Designing a minibinder against a Bacillaceae nucleotidyltransferase domain-containing protein

A tyrosine at the very end of the chain is the most distinctive residue of this site. It closes an aromatic tail on the target, a nucleotidyltransferase domain-containing protein from Bacillaceae, and the site also takes in a helix, short stretches of strand and several acidic residues. The structures and binding outcomes here are all predictions, with no experimental measurements behind them.

Target sequence: MYGLSQYSKGELTSIIMSHIDETLDDFDLDIKKIAIIGSRLYGNFHAESDLDIVIEYSGTEREDDVFHNLMEEPLYIDHIKVDFLPYWDLNGEGIGNRKHIVLFDDSYHYY

Starting binder sequence: QVPFSPEEQRLYRDMVRVLQQDPPDYRILVHIVRFLSEEVFAEMIRRITEEFRRAGRINLVFILTIRFVIRAHRRHLRRLRRQ

A model of the two together, with the target as the first chain:
């Protein structure tokens, strides 16, 4: 999926979500949205291209600290590096108008 | 075994249903755990794990999703203590 044929959609989502959750466990923040962006959503990406993941969050944690922590705990899927791009929601929308696939969105209501 | 209320039984069934999705809808799981006390949640996780074990469905997706759910519930309990 997205050039990662070894894993199902469910496995990819679970691996990414679990990694984010573990890596940011000590932070006092609320994850608002997680999405896939970047070249792998277009038909001309390279096989070795990174998998780009936007994390939109709220709270008081600085973007630089969140980014640093994600960099120090790298994730690889099928030898493909996952690039995490944290974005504090008070700076506006991190995803903007880009093509994206939502993995998690806290604003969705259960009922 | 701790008997579940009718609402808790519904939440249990919803959690099992979502855990079987591809991918599991993490938003629903996060929402469900916000209704569960520590004791009820622990019992639900034990029963869900046994149900999946009996069905031969303990796989990577299940393990990682359950870890996520447990941490989400822990965060919820921490937020309640701050209020």
């Amino acid at each position: 999926m997205y050039g990662l044929s070894q894993y199902s959609k469910g496995e990819l989502t679970s691996i990414i979500m679990s990694h984010i959750d573990e890596t940011l466990d000590d932070f006092d923040l609320d994850i608002k949205k997680i999405a896939i962006i970047g070249s792998r959503l277009y038909g001309n990406f390279h096989a070795e291209s990174d998998l780009d993941i936007v994390i939109e969050y709220s709270g008081t944690e600085r973007e630089d600290d969140v980014f640093h922590n994600l960099m120090e705990e790298p994730l690889y899927i099928d030898h493909i590096k996952v690039d995490f791009l944290p974005y504090w929601d008070l700076n506006g929308e991190g995803i903007g108008n880009r093509k994206h696939i939502v993995l998690f969105d806290d604003s969705y209501h259960y009922y | 075994q701790v008997p579940f209320s009718p609402e808790e039984q519904r939440l249990y069934r919803d959690m099992v249903r979502v855990l079987q999705q591809d991918p599991p809808d993490y938003r629903i799981l996060v929402h469900i755990v916000r209704f569960l006390s520590e004791e009820v949640f622990a019992e639900m996780i034990r029963r869900i794990t046994e149900e999946f074990r009996r069905a031969g469905r303990i796989n990577l997706v299940f393990i990682l999703t359950i870890r996520f759910v447990i941490r989400a519930h822990r965060r919820h309990l921490r937020r309640l203590r701050r209020q």

The 83-residue binder began with helices 1 and 2 facing the target's tail and helix 4 lying along the target from Gly10 to Asp30. Each step mutated the parent, meaning the best design up to that point, and was compared with it.

Step 1. R27N greatly improved predicted affinity over the parent and was carried forward. In binder helix 2, Arg27 had rested against the target's Asp105 and Tyr108. Asn27 lay against target Phe104 and Asp105 and hydrogen-bonded to the Asp105 backbone. A compact, neutral amide probably suited this stretch of exposed main chain better than a long, charged side chain.

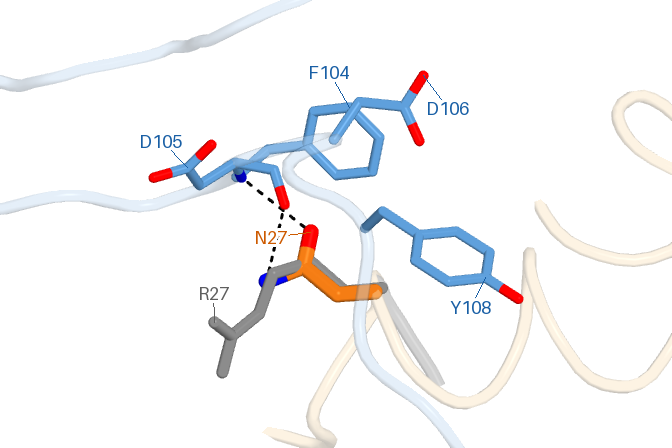
R27N with target Phe104, Asp105, Asp106 and Tyr108 in blue, the old side chain in gray and the new one in orange. Dashes in these pictures mark polar contacts in a single prediction; a bond that most other predictions lack is treated as absent in the text.

Step 2. V61A and R71F, placed together in the parent, shifted predicted binding very unfavorably. In binder helix 4, Val61 had touched target Gly10 and Glu11, while Arg71 had formed salt bridges with target Asp21 and Asp25. The mutant could not be placed reliably on the target. Reduced packing and a ring facing acidic residues were both plausible causes, which this step could not separate.

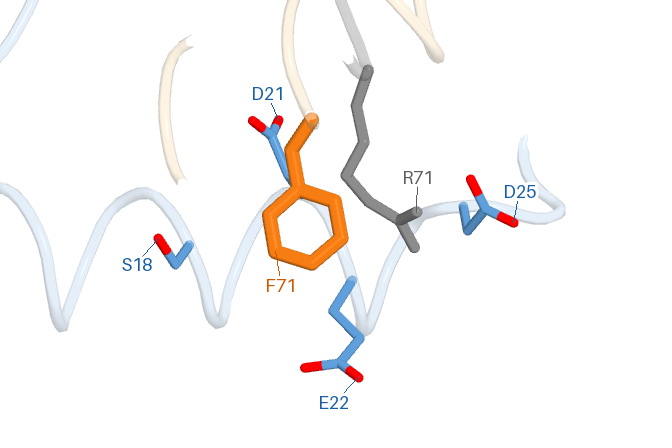
R71F beside target Ser18, Asp21, Glu22 and Asp25.

Step 3. With D14Q and R67E in place, the target was predicted to be engaged about as well as by the parent, which was kept. Binder residue 14, in helix 1, lost a faint contact with target Tyr111. Residue 67, in helix 4, gave up its salt bridge to target Glu22 and only grazed target Ser18. Tolerance of this charge reversal suggested that the bridge contributed little.

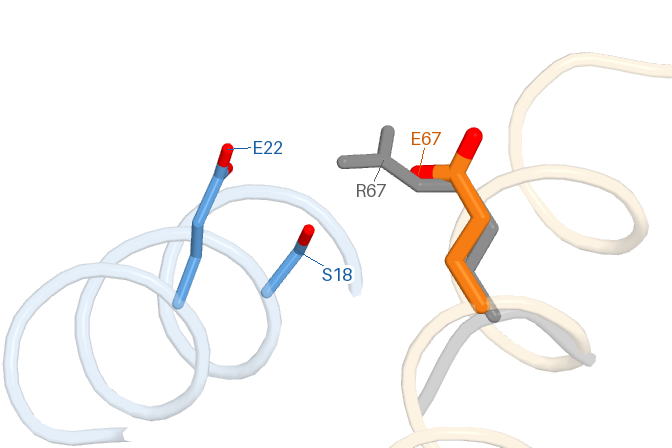
R67E beside target Ser18 and Glu22.

Step 4. Predicted affinity fell sharply with V30W. Val30, in binder helix 2, had sat against target Phe104, and with tryptophan there no dependable pose emerged. The indole was probably too large for the space between the helix and that ring.

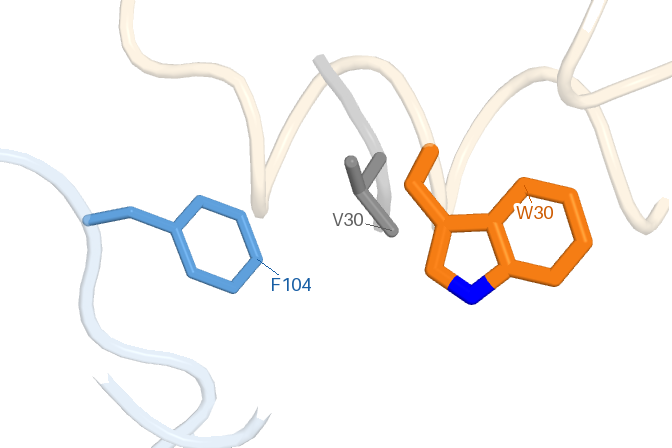
V30W beside target Phe104.

Step 5. L64Y, when introduced into the parent, moved computed binding far in the unfavorable direction. Tyr64 in binder helix 4 touched the same target residues as the leucine had: Ser14, Ile15 and Ser18. However, binder Leu60 lost its contact with target Ile15, suggesting that the larger ring disturbed the fit between the helices.

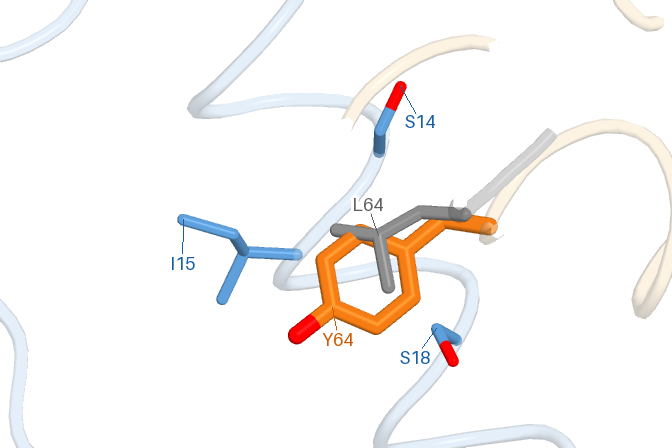
L64Y beside target Ser14, Ile15 and Ser18.

Step 6. With H31Q in place, the modelled binder engaged the target far better and became the new parent. His31 in helix 2 had simply leaned on target Tyr111. Gln31 lay along target His109, Tyr110 and Tyr111 and hydrogen-bonded to the backbone of Tyr108, Tyr110 and Tyr111. Binder Phe35 also reached target Tyr111. The flexible amide, both a donor and an acceptor, apparently secured the tail well enough to outweigh a lost hydrogen bond between binder Tyr26 and target Ser14.

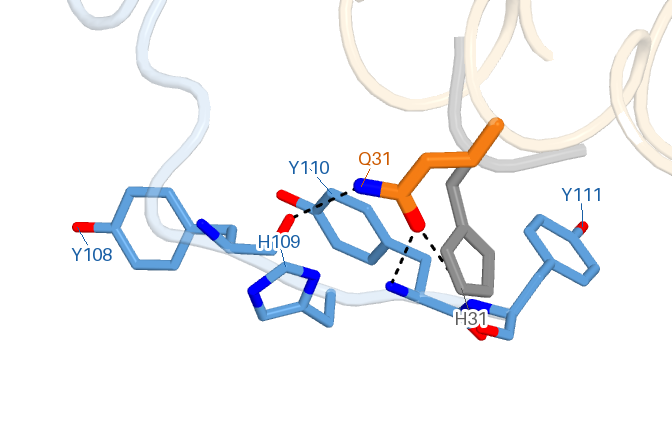
H31Q beside target Tyr108, His109, Tyr110 and Tyr111.

Step 7. R75L left predicted affinity greatly diminished. Arg75 in binder helix 4 had formed a salt bridge with target Asp21, whereas leucine made no lasting contact. This acidic part of the target seemed to need a charged partner.

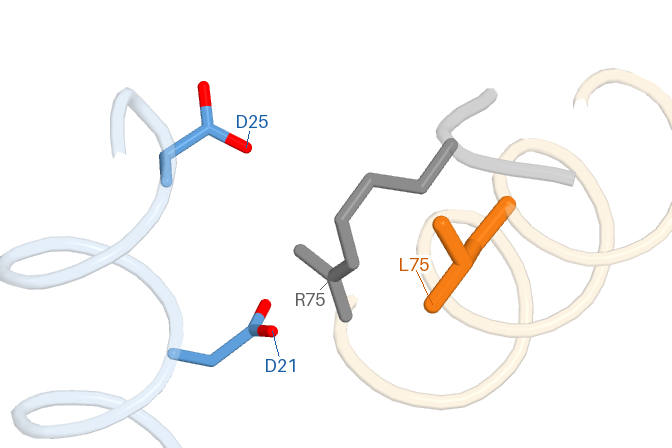
R75L beside target Asp21 and Asp25.

Step 8. R17A, placed in the parent, left predicted binding about where it was and was not adopted. Neither side chain at this position in binder helix 1 touched the target consistently, so there was apparently little to lose.

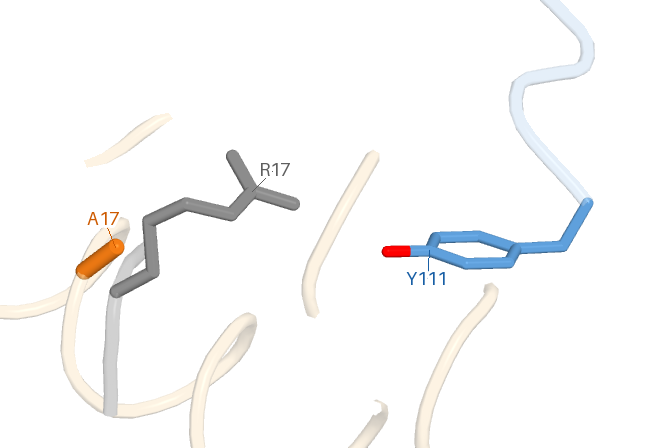
R17A with target Tyr111.

Step 9. With R71K in place, computed engagement of the target was far worse. Binder Arg71 had spanned target Asp21, Glu22 and Asp25, forming salt bridges with both aspartates. Lysine kept the charge but reached only Asp21. Arginine's greater length and broad guanidinium group probably let it serve several carboxylates at once.

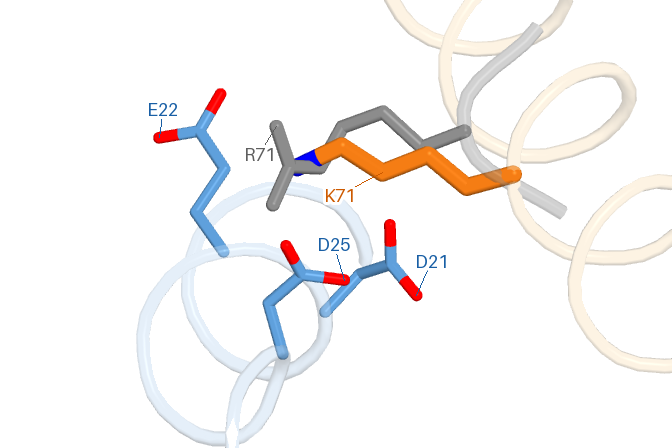
R71K beside target Asp21, Glu22 and Asp25.

Step 10. N27Q roughly retained the parent's predicted affinity and was not carried forward. Binder Asn27 had by then been hydrogen-bonding to the backbone of target Asp105 and Tyr108. Glutamine lost those bonds but nestled against target Phe104, Asp105 and Tyr110. The added packing may have compensated, so those particular bonds did not appear essential.

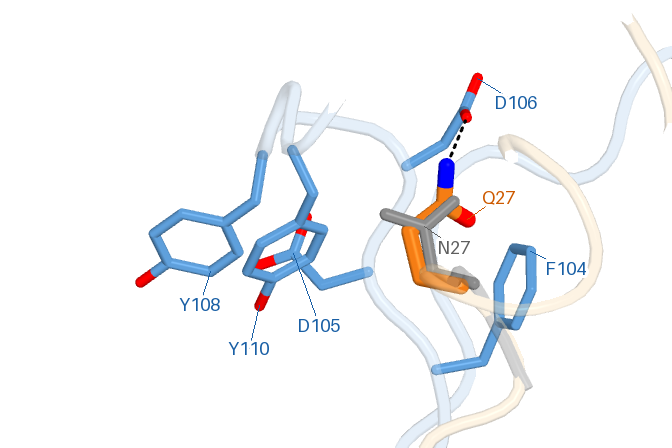
N27Q beside target Phe104, Asp105, Asp106, Tyr108 and Tyr110.

Step 11. L60V, when made in the parent, shifted predicted binding unfavorably. Leu60 in binder helix 4 had met target Ile15, but the shorter valine touched target Glu11 instead. Trading a hydrophobic partner for a charged one was the likely cost.

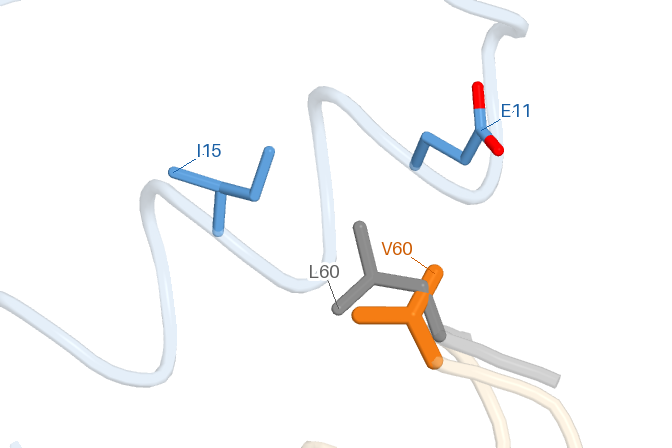
L60V beside target Glu11 and Ile15.

Step 12. With R17Q in place, the target was expected to be engaged about as well as before, and the parent stayed. Like arginine and alanine, glutamine at binder position 17 made no persistent contact with the target.

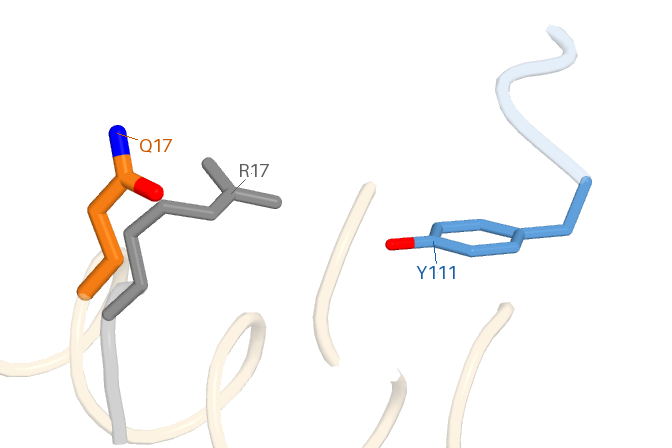
R17Q with target Tyr111.

Step 13. Predicted affinity was about unchanged by R67K, which was not kept. Lysine preserved the binder's salt bridge to target Glu22. Since glutamate had also been tolerated here, alongside D14Q, the result was weak evidence that the bridge mattered.

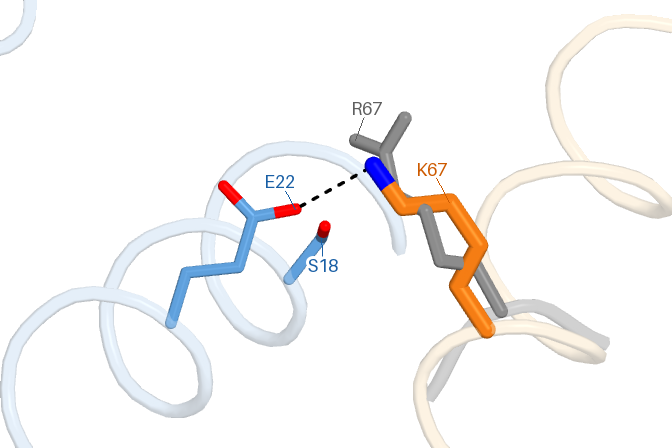
R67K beside target Ser18 and Glu22.

Step 14. F35W, placed in the parent, left modelled binding much as it was and was set aside. Both rings at this position in binder helix 2 lay against target Tyr111. Binder Ile28 gained a contact with that tyrosine and binder Arg71 lost one with target Glu22. The end of the tail seemed to have room for a larger ring without rewarding it.

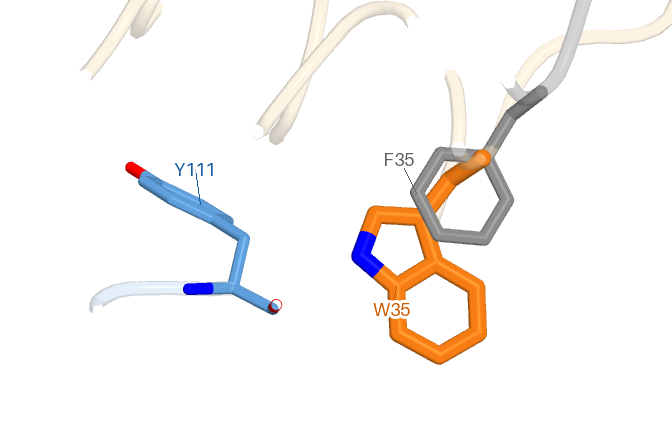
F35W beside target Tyr111.

Step 15. With Y26W and N27L in place, the target was predicted to be engaged far worse. Binder residue 26, in helix 2, left target Thr13 and Phe104 for Ser14 and Ser18, keeping only Met17. Leu27, whose side chain could not hydrogen-bond, moved to target Asp106 and His109. The binder's loop residues Asp22 and Pro23 also lost their original contacts. The whole region appeared to have shifted, though neither mutation could be blamed alone.

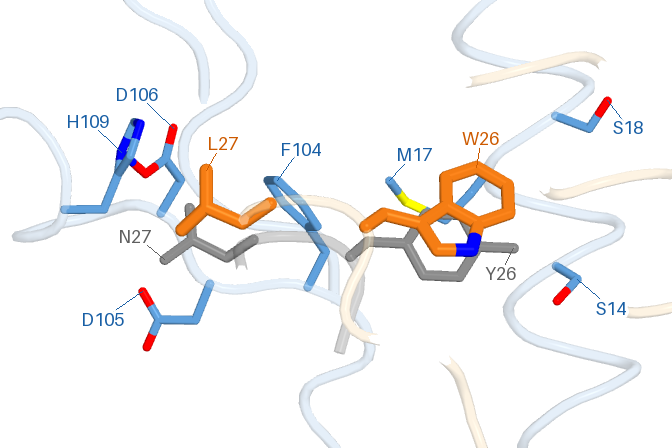
Y26W and N27L beside target Ser14, Met17, Ser18, Phe104, Asp105, Asp106 and His109.

Step 16. L60Y greatly diminished predicted affinity. Binder Tyr60 still touched target Ile15, and the only contact lost was between binder Arg71 and target Asp25, which hardly explained so large a drop. Taken with L60V, it suggested a preference for leucine's size and shape.

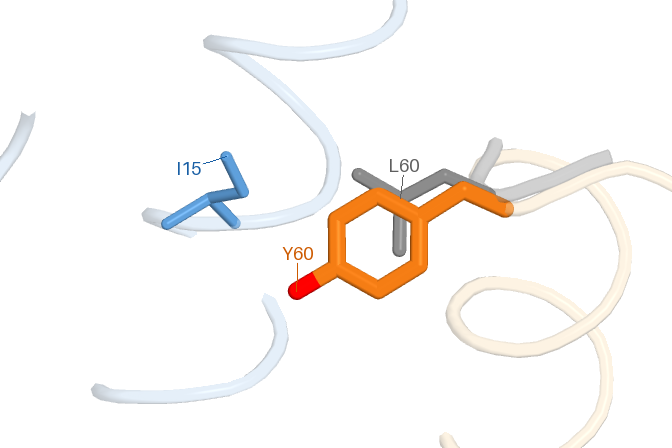
L60Y beside target Ile15.

Step 17. I28T, introduced into the parent, shifted computed binding very unfavorably. Ile28 in binder helix 2 had supported target Tyr110, whereas threonine only brushed Tyr111. Binder Gln31 also lost its contacts with target His109 and Tyr110, including a backbone hydrogen bond. Isoleucine's nonpolar bulk probably held the tail where the glutamine could reach it, and contacts gained by binder Tyr26, Asn27 and Val30 did not compensate.

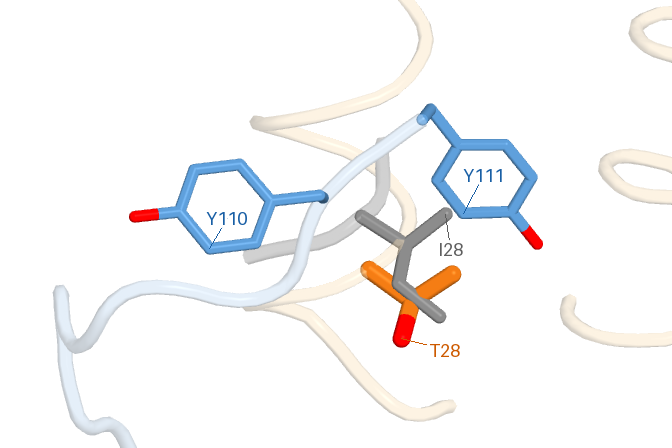
I28T beside target Tyr110 and Tyr111.

Step 18. With R10I and R67G in place, predicted engagement was better than the parent's, and both mutations were kept. Binder position 10, in helix 1, made no regular target contact before or after, and Gly67 gave up the salt bridge to target Glu22. Binder Arg71 took over that partner, releasing target Asp25, while the binder's own Asp25 gained a hydrogen bond to target Tyr110. These indirect changes may have helped, but neither mutation could be credited separately.

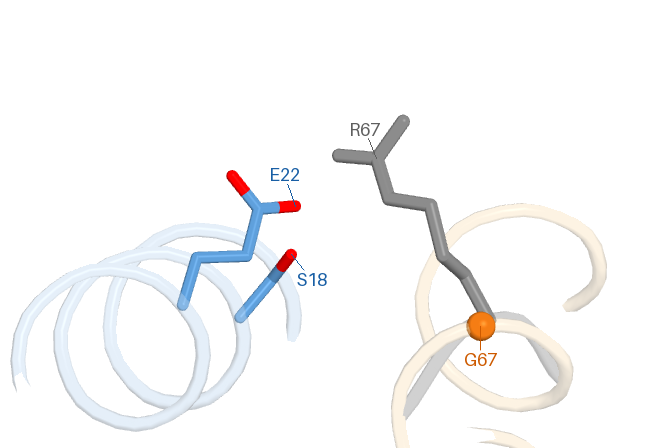
R67G beside target Ser18 and Glu22.

The best design overall carried R10I, R27N, H31Q and R67G. It was predicted to bind far better than the starting design, and its interface was modelled with confidence.

Final binder sequence: QVPFSPEEQILYRDMVRVLQQDPPDYNILVQIVRFLSEEVFAEMIRRITEEFRRAGRINLVFILTIGFVIRAHRRHLRRLRRQ

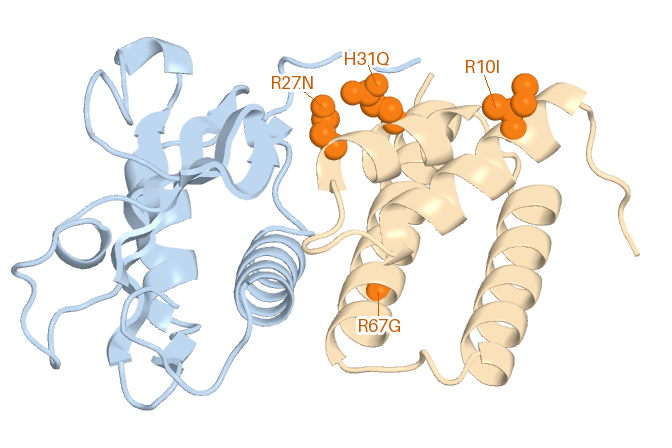
The final complex, with the target in pale blue, the binder in pale orange and side chains that differ from the start as orange spheres.

Around the target's tail, the predictions favored neutral amides backed by hydrophobic support. Binder Gln31 bonded to the tail's backbone, and either asparagine or glutamine suited position 27 beside target Phe104. Binder Ile28 supported target Tyr110, and either phenylalanine or tryptophan at position 35 met target Tyr111. Along the target's helix, the predictions favored leucines at binder positions 60 and 64 against Ile15. The acidic patch of target Asp21, Glu22 and Asp25 was best served by arginines at binder positions 71 and 75. Binder positions 17 and 67 tolerated varied side chains.

The predictions argued against bulky rings at binder positions 30, 60 and 64, valine at 60, threonine at 28, leucine at 75 and even lysine at 71. Binder Tyr26 and Val61 were changed only within unfavorable pairs, so keeping them was the cautious choice, though their individual importance remained untested.